Target, a bacterial dihydrodipicolinate synthase family protein: MSEANQRRAGGRDPLFRGVGVALLTLFGSQGQVDAAATAEHAERLLAEGVRAILGVGTTGEAITLSEQERVDVLTALRNVVPAEVPLIAGTGAASAYQAERLTAAARDAGADAVLALSPPRSMDLQGYYERVAKAADGIPVLAYHFPAASSPGIDVDTLVGLPVHGVKDSSGEPARLLAILPRFDGDVFVGSAALLSYAGPLGCDGALLALANLEPRTCAAAFTGDAGAQLALADSHFAATRDFPRTLKRLLADRHGTSPASRL

Starting binder, a nanobody numbered sequentially along its chain: QVQLVESGGGLVQPGGSLRLSCAASGFTFSDYYMSWVRQAPGEGFEWVSSISIDGDAGDGDSAKGRFTTSRDDAKNTLYLQMSNLQPEDTGVYYCATIVIHDLEVGLSSWGQGTQVTVSS

Predicted starting complex, target first:
Amino acid sequence: MSEANQRRAGGRDPLFRGVGVALLTLFGSQGQVDAAATAEHAERLLAEGVRAILGVGTTGEAITLSEQERVDVLTALRNVVPAEVPLIAGTGAASAYQAERLTAAARDAGADAVLALSPPRSMDLQGYYERVAKAADGIPVLAYHFPAASSPGIDVDTLVGLPVHGVKDSSGEPARLLAILPRFDGDVFVGSAALLSYAGPLGCDGALLALANLEPRTCAAAFTGDAGAQLALADSHFAATRDFPRTLKRLLADRHGTSPASRL
Amino acid sequence: QVQLVESGGGLVQPGGSLRLSCAASGFTFSDYYMSWVRQAPGEGFEWVSSISIDGDAGDGDSAKGRFTTSRDDAKNTLYLQMSNLQPEDTGVYYCATIVIHDLEVGLSSWGQGTQVTVSS
């Protein structure tokens, strides 16, 4: 058994284990944030066993939210998310200045951790994450690698040296997980629902998934390595990608009567 | 190579109007949701609007009722018609593609921006 396998297999205490949700933000019919409906949706998912709530992330349409609207959503979520489940706030921005402000506001609203998307084409990711970590003032910071939206993201050599508690990897690249796990001592969360049955057995600590808004139990089963559960997600996954997040919200509305409104 | 080039900014008096354009090339424009964002001096980015591939637009609170976002897929051009401009609307206006990848969404390609200045 390799030394890398032994390090990943024992003694670690990650922020959470298993499947967390990248939570949708629900809006009223006039396009206004509906923080209460968003919190009710989170409560439903908690009852279905999600292990973490990521609020006001990219799936939460964070690019459309004002700083006050983000605080309003996080405050409502804090009231329903129990202490044993981490409330994670999305706080990344194109500048360290804005990411610091968002991070401090999320901490003050009661977030247990923050997820900070790397800025596009940054020449100083170390400096960016140092400033976010200072603003986080003791709560964990997760780096967020999403190169499709914020190119080029975080190469593995850089990631290993960042002052972060973990990483959310939304590259969709299975070989990148192979590169990260032997070298990175922090938490590793996958953002791709298509990689669950690979990533879980490989040793990723968990997942933070948009698809968990609709299929939390099937996502959790797939993360254990259940290929049947992974295949069962296919129809929902590909339906949702065509018009994201609108289709996901319509599917949720059909099931639970929630608002299908989106700002994107 | 995705390219977005904004134009139509300038100096305008309060109450005035401007039409911003964003010329797109290097991708299939009609397949992409698009967004306008702005940045006032010393501030972060503020979402102005987004528009779907079907032409359905969503606006931020500050833009509601004064700005109209449209697209012309035949010309690969995104538009922002601004009316009743106020000094608070001063800033650099950017267009961006909205990317959807693996059930995640974000602003991917950005233009260089065009300056809008509202002052008497």

The site ran from target loops bearing F146, A148, A149 and F244 to the helical residues L211, H237, A240 and T241, with K168, D243 and R246 supplying charge. The binder met it mainly through CDR3, while its framework residue W47 lay against target I63, T64 and R263. All structures and effects described here were computed, not measured. Each mutant was compared with the reference, the best design up to that point.

## Mutant 1: positions 33 and 100

With Y to E at position 33 and I to Y at position 100, the mutant was predicted to bind far less tightly than the reference. Binder Y33, in CDR1, had hydrogen-bonded to target D243, and I100, in CDR3, had rested on target F244. No reliable binding geometry emerged. Repulsion between glutamate and D243 was plausible, as was crowding by tyrosine.

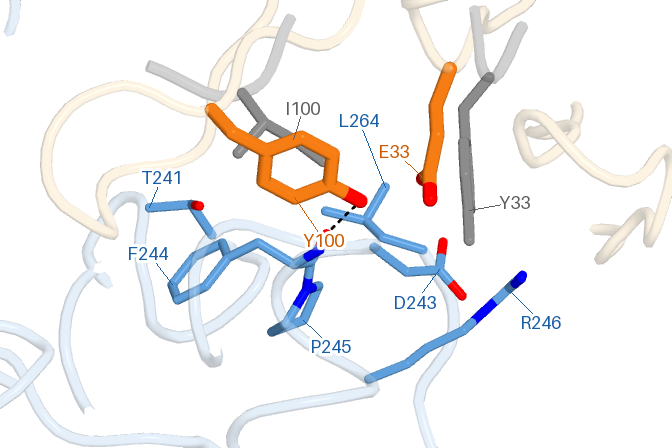
Y to E at 33 and I to Y at 100 near target D243 and F244, with old side chains gray, new ones orange and target residues blue. The close-ups each come from a single predicted structure, whose polar contacts are dashed; the discussion ignores those that don't recur across predictions.

## Mutant 2: position 104

E to Y at position 104 likely made a much looser binder. This CDR3 glutamate had formed a salt bridge with target K168 and hydrogen bonds with target T58, Y144 and S170. The mutant could not be placed with confidence, presumably because a bulky, neutral ring could not replace a carboxylate among these polar partners.

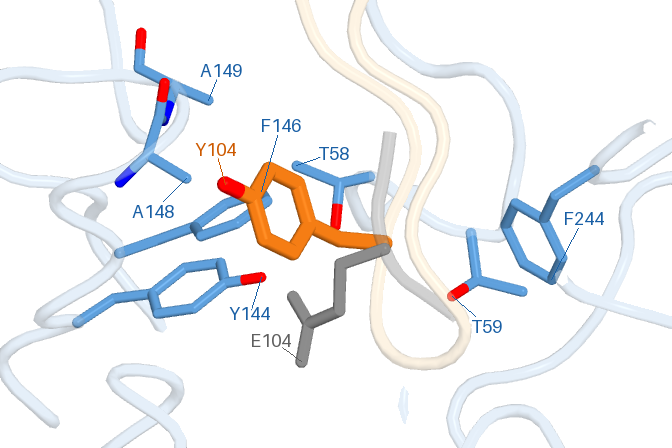
E to Y at 104, laid onto the earlier pose, near target T58, Y144 and F146.

## Mutant 3: position 33

Y to K at position 33 strongly favored predicted binding. The tyrosine's hydrogen bond to target D243 gave way to a salt bridge, and lysine also hydrogen-bonded to the backbone of target L264. Pairing with the acid apparently outweighed the nearby positive charge of target R246. This mutant became the reference.

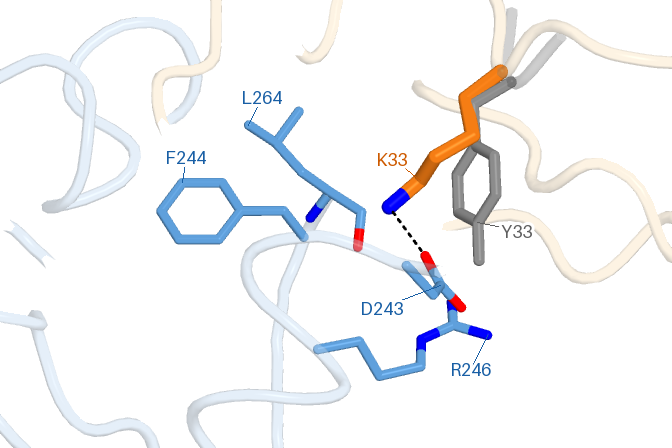
Y to K at 33 with target D243, F244, R246 and L264.

## Mutant 4: positions 98 and 108

The mutant carrying I to V at position 98 and S to A at position 108 was expected to bind about as tightly as the reference. In CDR3, the shorter valine only grazed target L264. Alanine stayed against target A149 but lost serine's hydrogen bonds to the A148 and A149 backbone, suggesting that these contributed little. Neither mutation was kept.

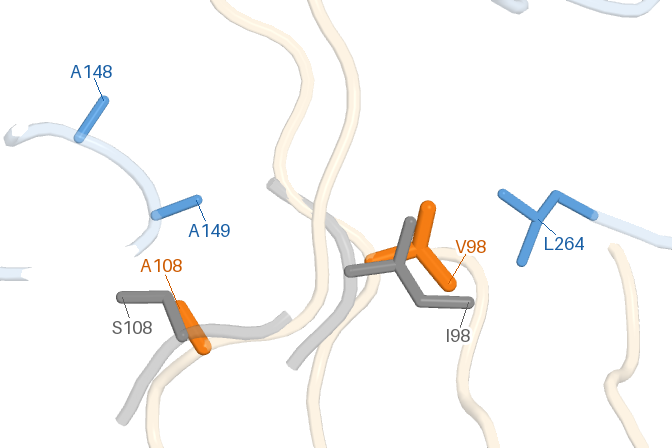
I to V at 98 and S to A at 108 with target A148, A149 and L264.

## Mutant 5: position 52

S to N at position 52 likely left the binder neither tighter nor looser. In CDR2, asparagine lay against target R246, which serine had scarcely reached, and binder D54 gained a salt bridge to the same arginine. The added contacts brought no evident benefit, and the reference stood.

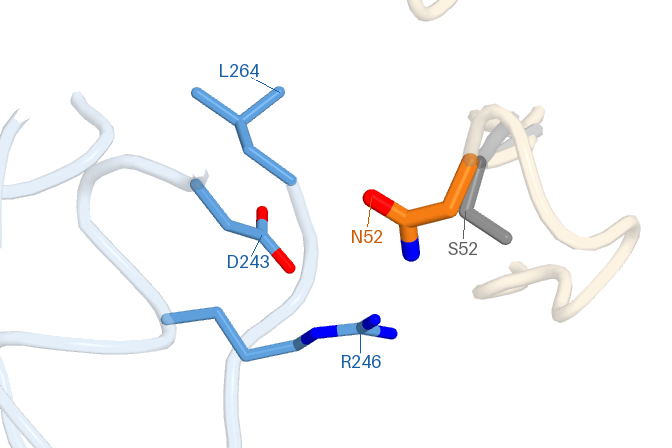
S to N at 52 with target D243, R246 and L264.

## Mutant 6: positions 52, 103 and 108

Together, S to E at position 52, L to I at position 103 and S to M at position 108 strongly disfavored predicted binding. No dependable pose was found. Binder L103, in CDR3, had filled a pocket lined by target L211, H237, A240, T241 and F244. Isoleucine branches closer to the backbone and may have fitted poorly, though either other mutation could have been responsible.

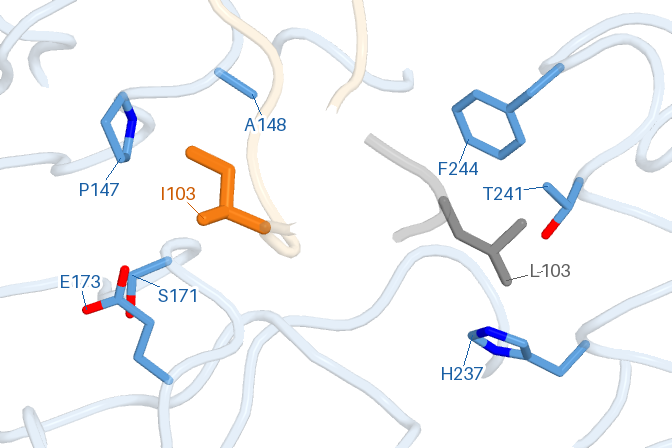
L to I at 103, laid onto the earlier pose, near target H237, T241 and F244.

## Mutant 7: positions 101, 103 and 104

With H to D at position 101, L to Y at position 103 and E to S at position 104, modelled binding was far weaker, and the binder's placement was uncertain. The mutations put a charge where histidine had touched target A148, enlarged the pocket residue and removed the acid paired with target K168. Any of these might have sufficed.

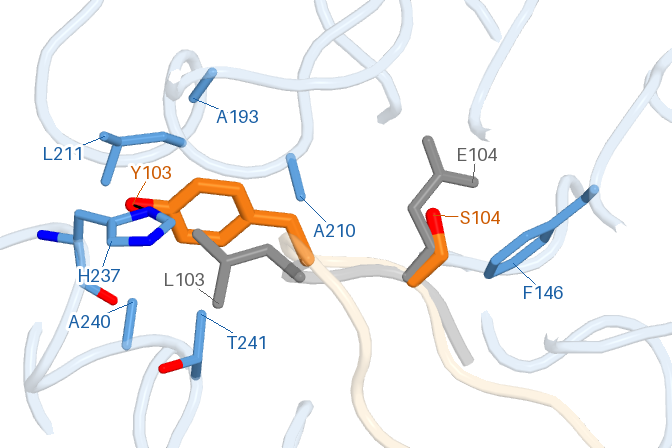
L to Y at 103 and E to S at 104 near target F146, L211 and H237.

## Mutant 8: positions 52, 105 and 106

S to N at position 52, V to I at position 105 and G to A at position 106 likely made a tighter binder. Asparagine again met target R246. In CDR3, isoleucine kept valine's contacts with target F244 and L264, while alanine settled against target F146, which glycine had only brushed. Since N52 alone had been neutral, fuller nonpolar packing was a plausible cause, though neither CDR3 mutation was isolated. All three entered the reference.

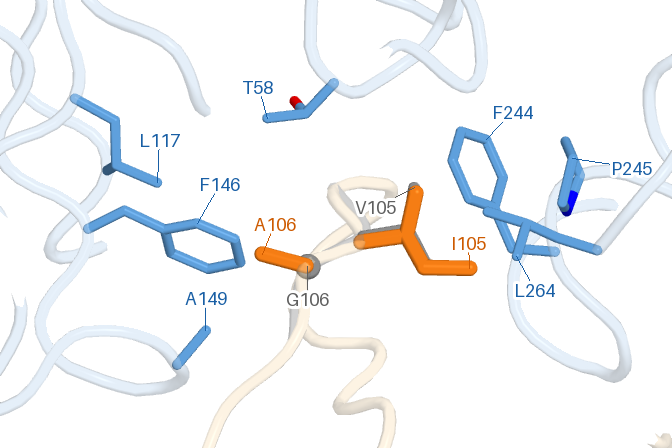
V to I at 105 and G to A at 106 with target F146, F244 and L264.

## Mutant 9: positions 56 and 103

Applied to the reference, D to E at position 56 and L to T at position 103 strongly disfavored computed binding. The CDR2 acid kept its salt bridge to target R246. Threonine, however, reached only target A240 and F244, losing L211, H237 and T241. An underfilled pocket was the likelier explanation.

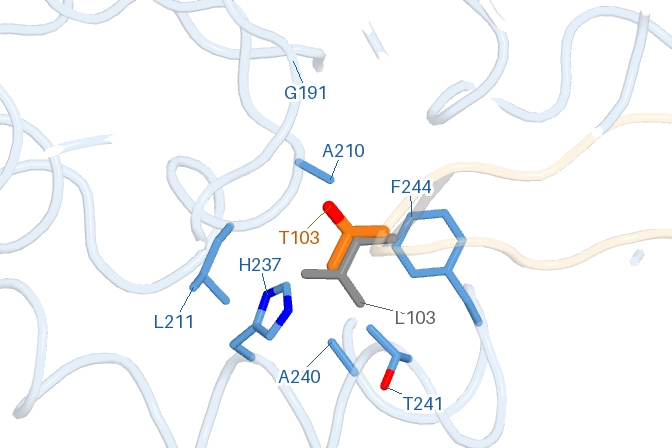
L to T at 103 with target L211, H237, A240, T241 and F244.

## Mutant 10: positions 50 and 103

The mutant with S to A at position 50 and L to T at position 103 was predicted to bind less tightly. Either residue at CDR2 position 50 made only glancing contact with target R263 and L264. Threonine retained just target F244, and binder S108 lost its hold on target A149. A second decline with threonine suggested that it was too short and polar for the pocket.

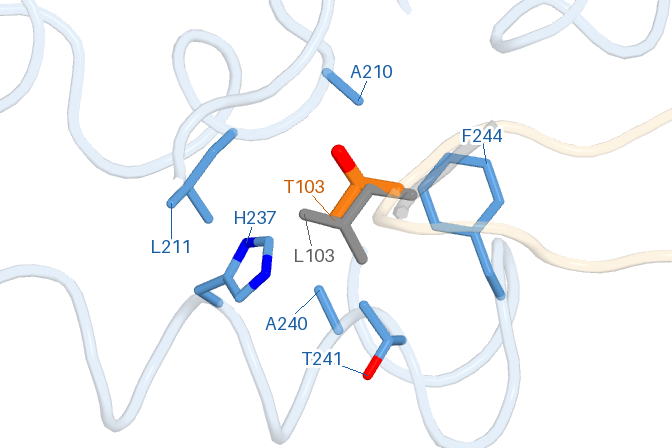
L to T at 103 with target A210, L211, H237 and F244.

## Mutant 11: positions 52, 103 and 108

N to Q at position 52, L to F at position 103 and S to V at position 108 likely made a much looser binder. Glutamine gained a hydrogen bond to target R246, but valine lost the one to the target A149 backbone. Phenylalanine touched only target H237, and binder F45 left target A94 and Q98. The ring may have been too large for the pocket, displacing the binder.

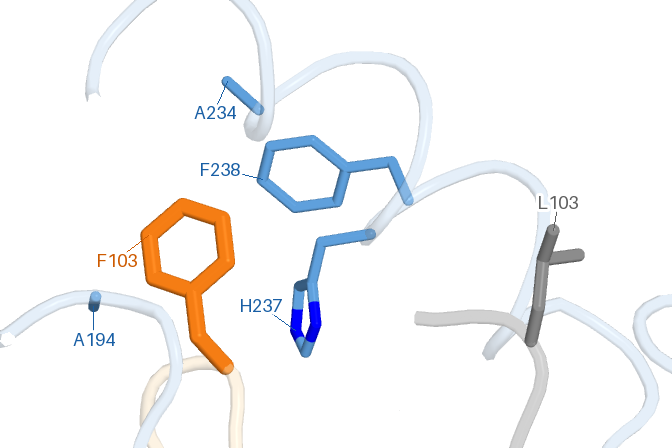
L to F at 103, with the old binder laid onto the new pose, near target A234, H237 and F238.

## Mutant 12: positions 105 and 107

I to N at position 105 with L to M at position 107 weighed heavily against predicted binding, leaving no trustworthy pose. Binder I105 had lain against target F244 and L264, and L107, also in CDR3, against target I63. A polar amide among nonpolar partners seemed the greater liability, although methionine was not tested separately.

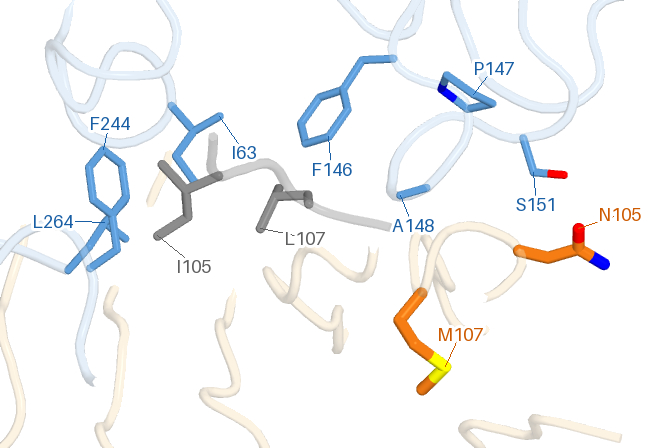
I to N at 105 and L to M at 107, laid onto the earlier pose, near target I63, F244 and L264.

## Mutant 13: positions 57 and 108

With A to T at position 57 and S to G at position 108, the mutant was expected to bind more tightly. CDR2 position 57 made no consistent target contact before or after, and glycine gave up serine's hydrogen bond and most of its packing with target A149. The contacts did not explain the gain. Both mutations passed into the reference.

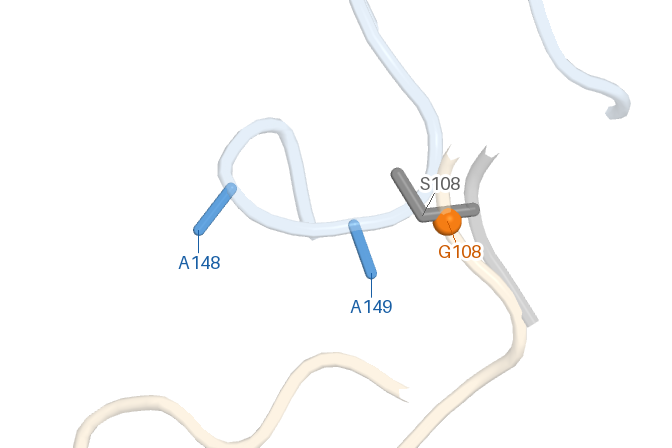
S to G at 108 with target A148 and A149.

## Mutant 14: positions 33, 56 and 107

K to Y at position 33, D to E at position 56 and L to F at position 107 likely loosened binding greatly. Glutamate still paired with target R246 and phenylalanine still met target I63, although binder N52 and D54 lost R246. Tyrosine traded lysine's salt bridge with target D243 for a hydrogen bond and lost the bonds to the F244 and L264 backbone. Given mutant 3, this reversal probably accounted for much of the decline.

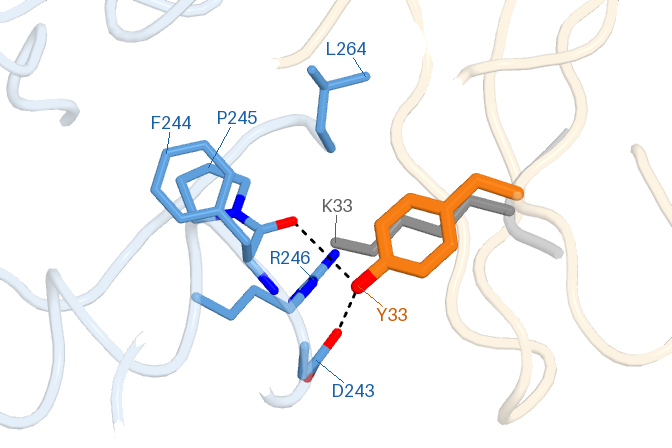
K to Y at 33 with target D243, F244, R246 and L264.

## Mutant 15: positions 101 and 106

Applied together, H to I at position 101 and A to W at position 106 disfavored modelled binding. Isoleucine kept histidine's contact with target A148 but lost F146. Tryptophan reached beyond F146 to target T58, A62, I63, L117 and A149. Either the lost histidine contact or the added bulk could have been the cause.

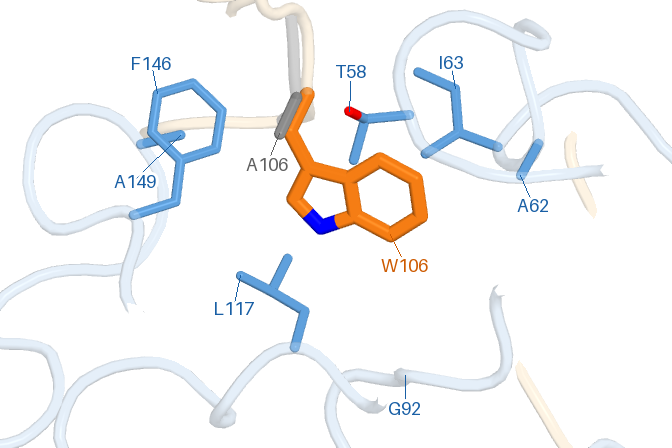
A to W at 106 with target T58, I63, L117, F146 and A149.

## Mutant 16: positions 56 and 106

The mutant with D to A at position 56 and A to G at position 106 was predicted to bind about as tightly as the reference, which was retained. It lost a salt bridge to target R246 and most of alanine's packing on target F146. Neither appeared essential, leaving I105 the likelier contributor in mutant 8.

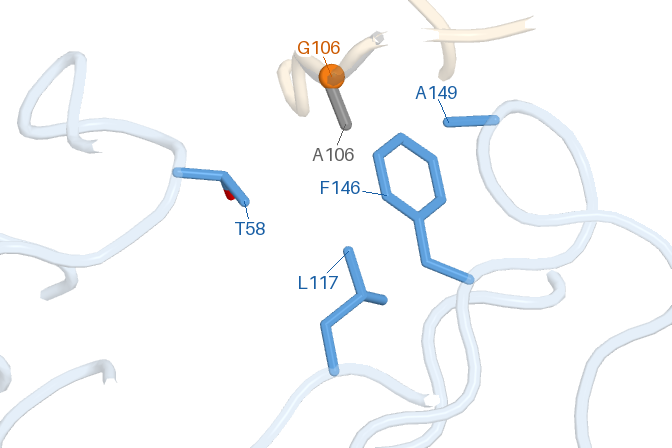
A to G at 106 with target T58, L117, F146 and A149.

## Mutant 17: position 106

A to W at position 106 likely made the binder neither tighter nor looser, and was not kept. Tryptophan again added target T58, A62, I63 and L117 to alanine's contact with F146, while binder K33 lost its packing on target L264. The bulk was evidently tolerated, which implicated the mutation at 101 in mutant 15's decline.

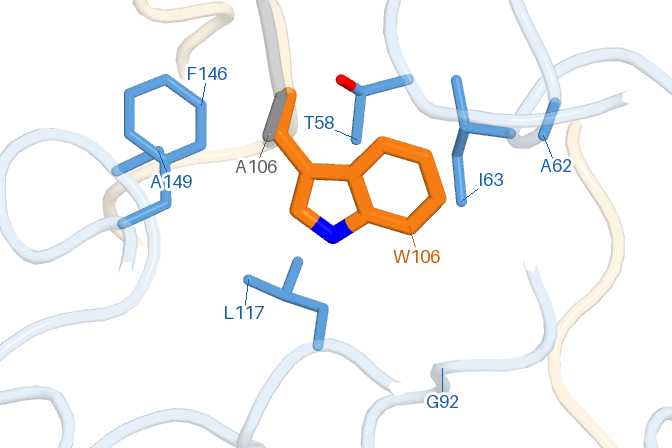
A to W at 106 with target T58, A62, I63, L117 and F146.

## What the predictions favored

The best design was mutant 13, predicted to bind far more tightly than the start. It carried K33, N52, T57, I105, A106 and G108.

Final sequence: QVQLVESGGGLVQPGGSLRLSCAASGFTFSDYKMSWVRQAPGEGFEWVSSINIDGDTGDGDSAKGRFTTSRDDAKNTLYLQMSNLQPEDTGVYYCATIVIHDLEIALGSWGQGTQVTVSS

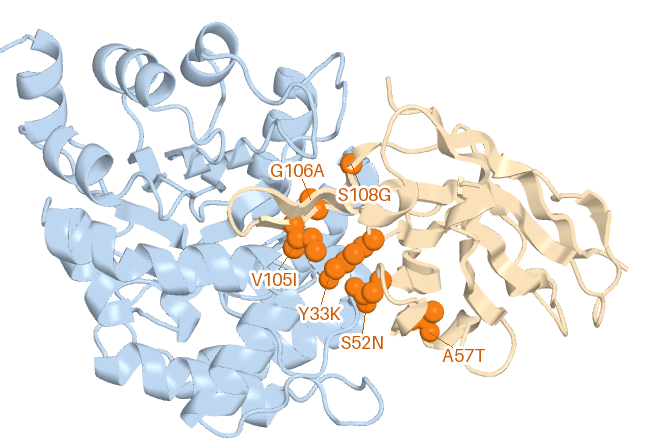
The final complex, with the target pale blue, the binder pale orange and side chains that differ from the start as orange spheres.

The predictions favored complementary charge at two binder positions: lysine at 33, facing target D243, and glutamate at 104, facing target K168 and its polar neighbors. They also favored leucine at 103, in the pocket between target L211, H237 and F244. Every mutant that replaced it fared worse, although each carried other mutations. Aliphatic residues at 100, 105 and 107 suited target F244, L264 and I63, and histidine at 101 appeared worth keeping against target F146.

Position 106 accepted glycine through tryptophan, position 108 tolerated small residues, and extra contacts with target R246 gave no clear gain. The changes to avoid, on these predictions, were loss of the charge at 33 or 104, a shorter, differently branched or aromatic residue at 103, and probably a polar one at 105.